# Mutating a nanobody against a bacterial NUDIX hydrolase

The target is a bacterial NUDIX hydrolase, from an enzyme family that typically cleaves nucleoside diphosphate derivatives. Its site combines short stretches of strand with loops bearing tryptophans, histidines and charged residues.

Target sequence: MSDEHPRVTWDGKAISPDPPFGATVVVFRRQPALSILLLHRAHHGAEYEGDWAWTPPAGARQPGEAVADAAERELYEEAGLRVPITACAASATEWAVFLAEVGDREMIRLIDPEHDRFAWVSPGEALRRVAPEVARETLAKALACIDATMKESE

Starting nanobody: QVQLQESGGGLVQAGGSLRLSCAASGHTSSIEYMGWFRQAPGKEREFVGAIRWRSGTTSYADSVKDRFTISRDNAKNTVYLEMNNLKPEDTAVYYCAAQEPSQYGVFSAYDDAYWGQGTQVTVSS

Predicted starting complex, target first:
Amino acid sequence: MSDEHPRVTWDGKAISPDPPFGATVVVFRRQPALSILLLHRAHHGAEYEGDWAWTPPAGARQPGEAVADAAERELYEEAGLRVPITACAASATEWAVFLAEVGDREMIRLIDPEHDRFAWVSPGEALRRVAPEVARETLAKALACIDATMKESE
Amino acid sequence: QVQLQESGGGLVQAGGSLRLSCAASGHTSSIEYMGWFRQAPGKEREFVGAIRWRSGTTSYADSVKDRFTISRDNAKNTVYLEMNNLKPEDTAVYYCAAQEPSQYGVFSAYDDAYWGQGTQVTVSS
Repeated sequence: MSDEHPRVTWDGKAISPDPPFGATVVVFRRQPALSILLLHRAHHGAEYEGDWAWTPPAGARQPGEAVADAAERELYEEAGLRVPITACAASATEWAVFLAEVGDREMIRLIDPEHDRFAWVSPGEALRRVAPEVARETLAKALACIDATMKESE
Repeated sequence: QVQLQESGGGLVQAGGSLRLSCAASGHTSSIEYMGWFRQAPGKEREFVGAIRWRSGTTSYADSVKDRFTISRDNAKNTVYLEMNNLKPEDTAVYYCAAQEPSQYGVFSAYDDAYWGQGTQVTVSS
């Protein structure tokens, strides 16, 4: 078998050799209306609106790190949040998806320099901003998970 | 599409210095990061260092951080690797890489990055 090259971050830190290679946390709040947290990518400029410009908190899993631990770490590093997360059935083998509900007064803090701003947007606006198609499909599945939790709370 | 061409490799004695260049051409406005990797015989390709294209922020592997410097010339779409105090263990083929925006902002899959052909650096004792 041919050797696979190890996966690394831009600054050379190792990524898990086994899937899932990372996690996304779709952060939402219900009040005053259902809103989704999106973060804006810093490193292609503040005016950039192309592929991967807007995403939920997300990042790579470290070797030996449980995938839920990776999700919690990235949520804190990118949004400053330490809140419960729940797995979403829409997770894929290579990339896990989690949900995090917050209250309407929860403050977002952009701790690391990967993102320069954030927005709380409606689900429809989130689907319009998120690109490319694979990212939009993942978000759509996460939104279905959120809808299921809202029905249960009735 | 982006093409990368490395230059500046060669044979140098231990303790010496060498400067590698990597010129990018094609659709270069899409580049977010550029970096250097190396591969010694029988070993896996390893990270050497990288630079964020717009900010100029750099990062380095621990093994080279005090000896190697990455810089850029945005007007020429070129990144440089200045290697000082070279050691025999620095002997490798050095590869330039460029990355467009991606899900993770990382060199997370080599297939998603553009790679040069490599340039040989040999450090003799």

All structures and binding outcomes here come from computation, and none has been measured. Numbering runs sequentially along each chain rather than following an antibody scheme.

Initially, the nanobody's Tyr33, Ala50, Arg52, Ser59 and Phe107 surround target Trp10, while its third binding loop, CDR3, reaches target Arg41, Trp52 and Trp95. Each step mutates the baseline, meaning the best nanobody so far.

## Step 1: Ala50→Asn, Ser102→Asp and Tyr104→Ile

Ala50→Asn in CDR2, with Ser102→Asp and Tyr104→Ile in CDR3, is computed to be strongly unfavorable. In the baseline, Ala50 lies against target Trp10, the Ser102 backbone hydrogen-bonds to target Arg41, and Tyr104 rests on target Trp95. The variant cannot be placed reliably, so its contacts are unknown and no single mutation can be blamed.

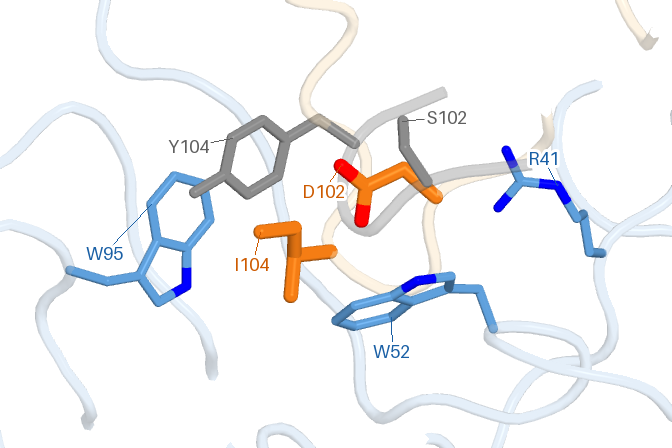
Tyr104→Ile and Ser102→Asp overlaid on the baseline pose near target Arg41, Trp52 and Trp95, with old side chains gray, new ones orange and target residues blue. Throughout, dashed lines are the polar contacts of just the one model drawn; the text goes by what most predictions agree on, which may be fewer bonds.

## Step 2: Ser102→Leu

On its own, Ser102→Leu in CDR3 comes out far behind in the prediction. Again no dependable pose emerges. Serine bonds to target Arg41 through its backbone, which leucine could also do, so the loop may need a small side chain here.

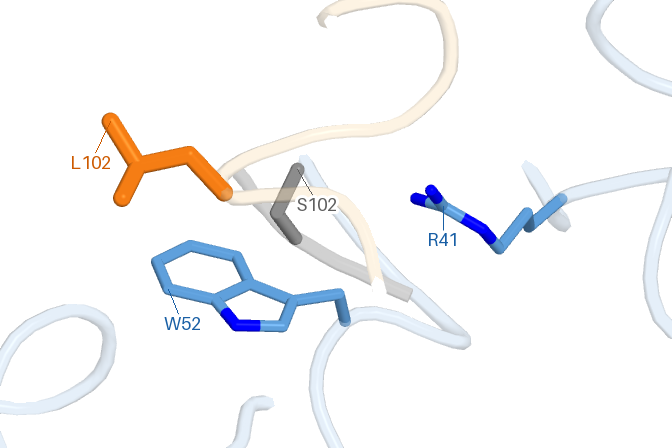
Ser102→Leu overlaid on the baseline pose beside target Arg41 and Trp52.

## Step 3: Arg54→Asn and Tyr110→Ile

Arg54→Asn in CDR2 with Tyr110→Ile in CDR3 is computed to be about neutral, and the baseline stays. Arg54 lies against target His44 and Gly45, whereas asparagine contacts that histidine and hydrogen-bonds to its backbone. Ile110 gives up the tyrosine's contact with target His5 and only grazes target Asp3. Gains and losses may cancel.

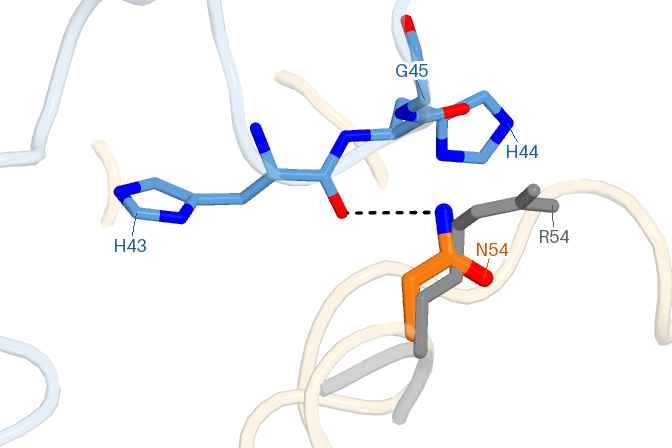
Arg54→Asn beside target His43, His44 and Gly45.

## Step 4: Glu32→Asp, Pro101→Arg and Tyr110→Asp

Combining Glu32→Asp in CDR1 with Pro101→Arg and Tyr110→Asp in CDR3 is computed to be unfavorable. The shorter Asp32 loses the salt bridge to target Arg41, and Asp110 scarcely reaches target His5. Arg101 trades proline's packing against target Arg41, His44 and Tyr48 for a hydrogen bond to that tyrosine and contact with target Trp52, apparently too little compensation.

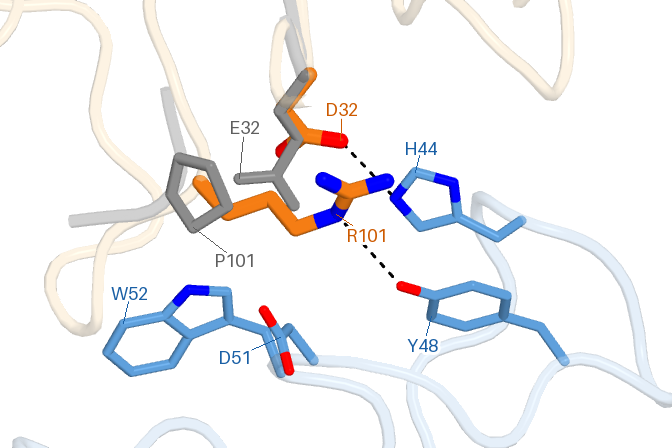
Pro101→Arg and Glu32→Asp near target His44, Tyr48, Asp51 and Trp52, with the old binder overlaid on the new pose.

## Step 5: Asp111→Pro

Asp111→Pro in CDR3 comes out ahead in the prediction and enters the baseline. Neither residue touches the target consistently, although binder Ser59 gains a hydrogen bond to the backbone of target Trp10. Local contacts do not explain the result. Proline restricts backbone motion and may steady the loop.

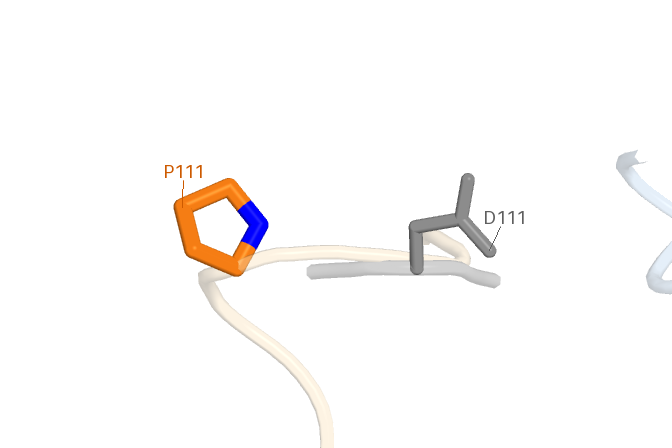
Asp111→Pro, with the old binder overlaid on the new pose and no target residue near enough to draw.

## Step 6: Ser30→Trp

The prediction puts Ser30→Trp, in CDR1, behind the baseline. Like serine, the large ring only brushes target His44. Meanwhile, binder Glu32 and Pro101 stop packing against target Arg41, and the new Ser59 hydrogen bond disappears. The added bulk seems to disturb the interface without finding a surface to cover.

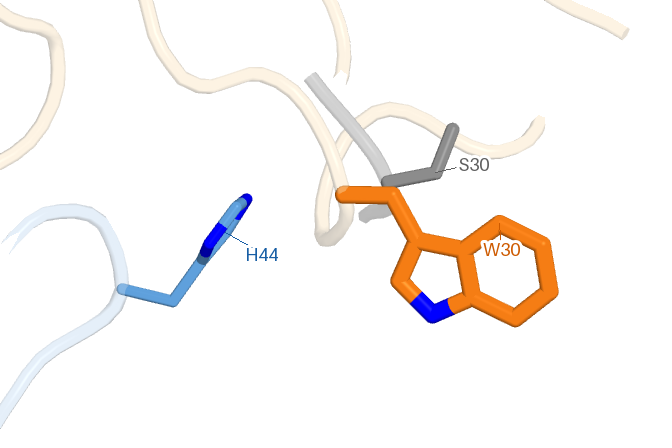
Ser30→Trp beside target His44.

## Step 7: Tyr33→Leu, Pro101→Gln and Ser102→His

Tyr33→Leu in CDR1, with Pro101→Gln and Ser102→His in CDR3, is computed to be strongly unfavorable. Leu33 still meets target Trp10, but Gln101 loses proline's contacts, and the backbone bond from position 102 moves from target Arg41 to target Trp52. The pose shifts and binder Glu32 loses its salt bridge. This fits a need for a small residue at 102, though the effects are not separated.

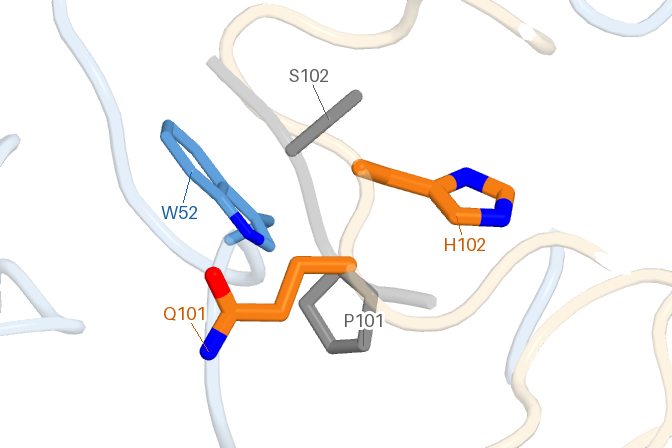
Pro101→Gln and Ser102→His near target Trp52, with the old binder overlaid on the new pose.

## Step 8: Tyr104→Phe and Gly105→Asp

The CDR3 pair Tyr104→Phe and Gly105→Asp is computed to be favorable, and both are carried forward. Tyrosine touches target Ala60 and Trp95, while phenylalanine also reaches target Gly22, Ala58 and Gly59. Without its hydroxyl, the ring may settle more closely onto these small strand residues.

Asp105 keeps glycine's backbone bond to target Trp10 and adds packing there, but sits near the like-charged target Glu114. Binder Glu32 also loses its salt bridge to target Arg41. The net gain belongs to the pair.

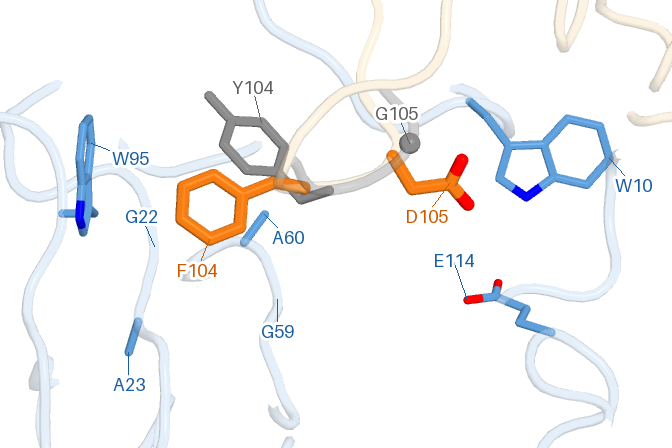
Tyr104→Phe and Gly105→Asp among target Trp10, Gly22, Gly59, Ala60, Trp95 and Glu114.

## Step 9: Ser59→Asp

With Ser59→Asp in CDR2, the design comes out far behind in the prediction. Serine contacts target Trp10 and Asp11 and hydrogen-bonds to the latter's backbone. Aspartate keeps only the contact with target Asp11, bringing negative charges together. Repulsion and the lost bond probably outweigh new hydrogen bonds from binder Glu32 to target His43 and His44.

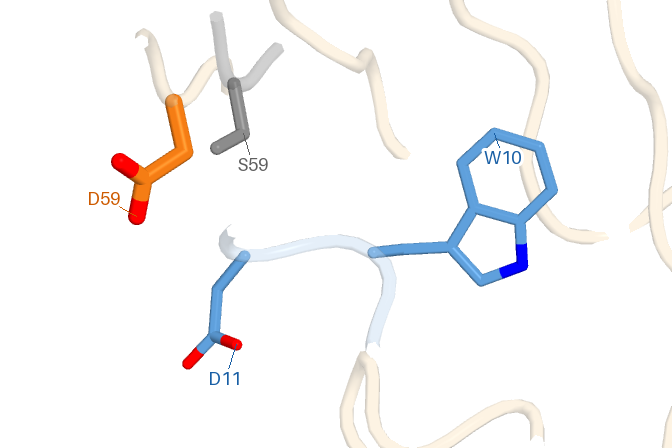
Ser59→Asp beside target Trp10 and Asp11.

## Step 10: Glu32→Asp, Met34→Val and Thr57→Arg

Glu32→Asp and Met34→Val in CDR1, with Thr57→Arg in CDR2, come out ahead in the prediction, and all join the baseline. Arg57 keeps threonine's contact with target Trp10 and adds a salt bridge to target Glu114. Asp32 hydrogen-bonds to target His43, where glutamate only packs, and position 34 has no lasting contact before or after. Binder Asp105 stops packing on target Trp10 but gains a salt bridge to target Arg41. Better charge pairing plausibly explains the combined result.

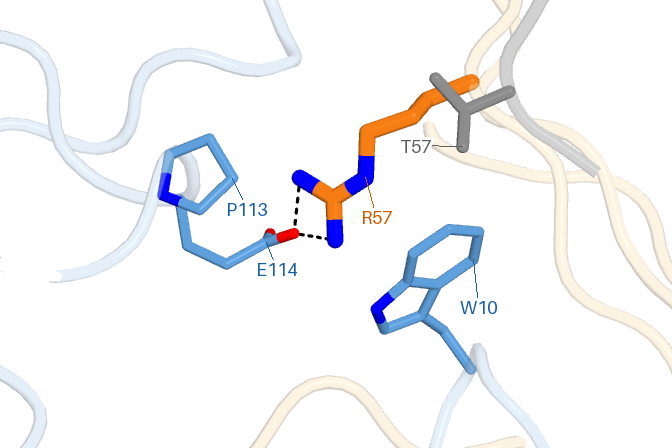
Thr57→Arg beside target Trp10, Pro113 and Glu114.

## Step 11: Tyr33→Trp

Tyr33→Trp in CDR1 is computed to be unfavorable. Either ring lies against target Trp10, but binder Phe107 now loses its contact there, and binder Asp105 loses its salt bridge. The larger ring may crowd this cluster.

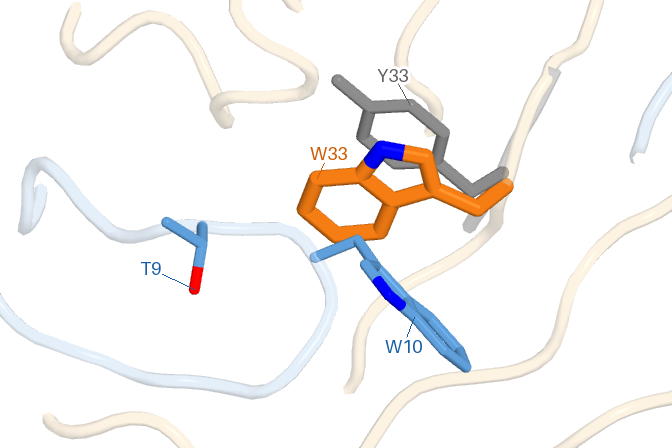
Tyr33→Trp beside target Thr9 and Trp10.

## Step 12: Asp32→Glu, Gln103→Pro and Ala109→Asn

Together, Asp32→Glu in CDR1 and Gln103→Pro and Ala109→Asn in CDR3 fall far behind in the prediction. Glu32 touches target His43 and His44 but lacks aspartate's hydrogen bond. Pro103 keeps the backbone bond to target Arg41 and contact with target Trp52, yet loses target Trp95. Closer contact between Asn109 and target His5 seems unable to offset these losses.

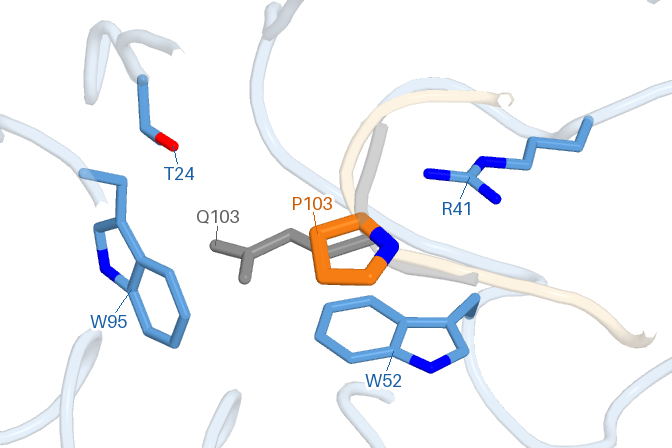
Gln103→Pro among target Thr24, Arg41, Trp52 and Trp95.

## Step 13: Gln103→Pro

Alone, Gln103→Pro is computed to be unfavorable. Contact with target Trp95 again disappears, as does the bond from binder Ser59 to target Asp11. Glutamine's length probably lets it span target Trp52 and Trp95. The setback is smaller than in step 12, suggesting that the other mutations there add a cost.

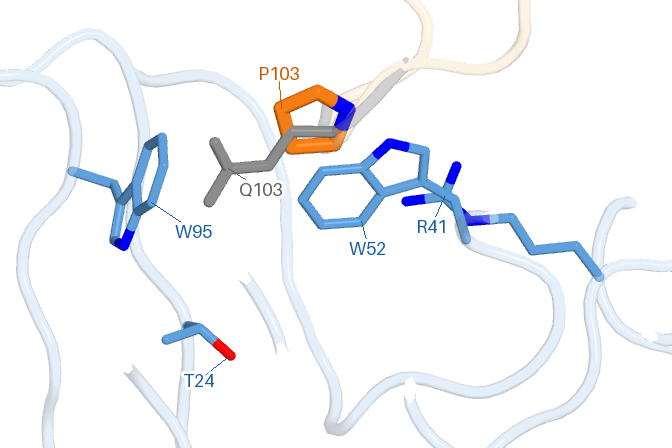
Gln103→Pro with target Thr24, Arg41, Trp52 and Trp95.

## Step 14: Asp32→Glu, Ser55→Arg and Ala109→Asn

Spread over the three CDRs, Asp32→Glu, Ser55→Arg and Ala109→Asn come out behind in the prediction. Arg55 rests on target His43, which serine hardly reaches, and bonds to the backbone of target Ala42. Position 109 remains peripheral, while Glu32 again lacks the hydrogen bond to target His43. That loss may matter, but Ala109→Asn accompanies it both times.

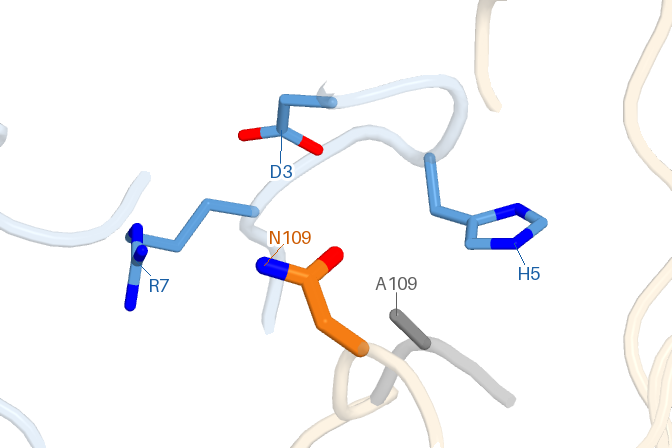
Ala109→Asn near target Asp3, His5 and Arg7.

## Step 15: Arg52→Phe and Phe104→Gln

Arg52→Phe in CDR2 with Phe104→Gln in CDR3 is computed to be unfavorable. Phe52 still touches target Trp10 and His43 but cannot supply arginine's hydrogen bond to that histidine or its salt bridge to target Glu114. Gln104 retains target Trp95 but leaves the glycine and alanine patch. Either loss could account for the result.

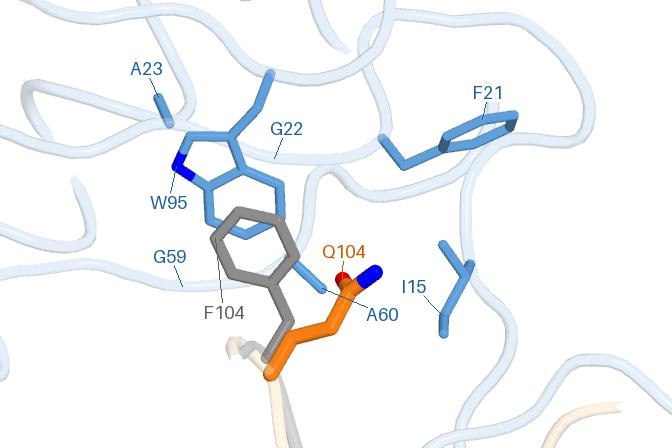
Phe104→Gln near target Gly22, Gly59, Ala60 and Trp95.

## What this target wants from a binder

The best design is the baseline from step 10, far ahead of the start in the prediction and with a confidently modelled interface. It carries Glu32→Asp, Met34→Val, Thr57→Arg, Tyr104→Phe, Gly105→Asp and Asp111→Pro.

Final nanobody: QVQLQESGGGLVQAGGSLRLSCAASGHTSSIDYVGWFRQAPGKEREFVGAIRWRSGRTSYADSVKDRFTISRDNAKNTVYLEMNNLKPEDTAVYYCAAQEPSQFDVFSAYPDAYWGQGTQVTVSS

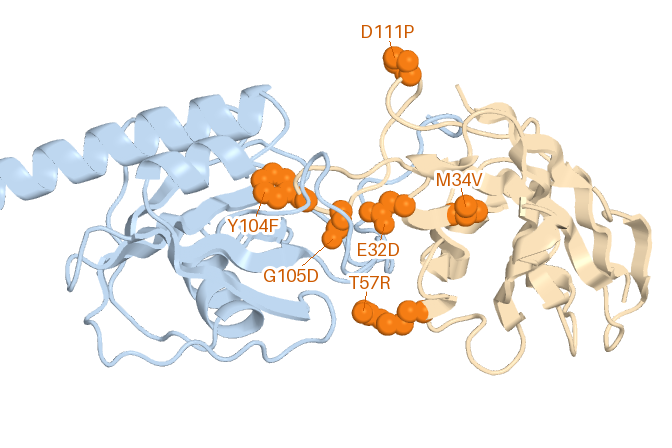
The final complex, with the target pale blue, the binder pale orange and side chains that differ from the start as orange spheres.

The predictions favor enclosing target Trp10 with aromatic binder residues at 33 and 107 and small, neutral ones at 50 and 59. In CDR3, they favor serine at 102, glutamine at 103 spanning target Trp52 and Trp95, a nonpolar ring at 104 over the small strand residues, and proline at 111. The backbones of binder residues 105 and 107 pair with those of target Trp10 and Val8.

The favored design also matches polar groups: binder Arg52 and Arg57 meet target Glu114, binder Asp105 meets target Arg41, and binder Asp32 bonds to target His43. These choices, like Phe104, are supported only in combination with other mutations.

The predictions argue against an acid at binder position 59, tryptophan at 30 or 33, proline at 103 and a larger side chain at 102.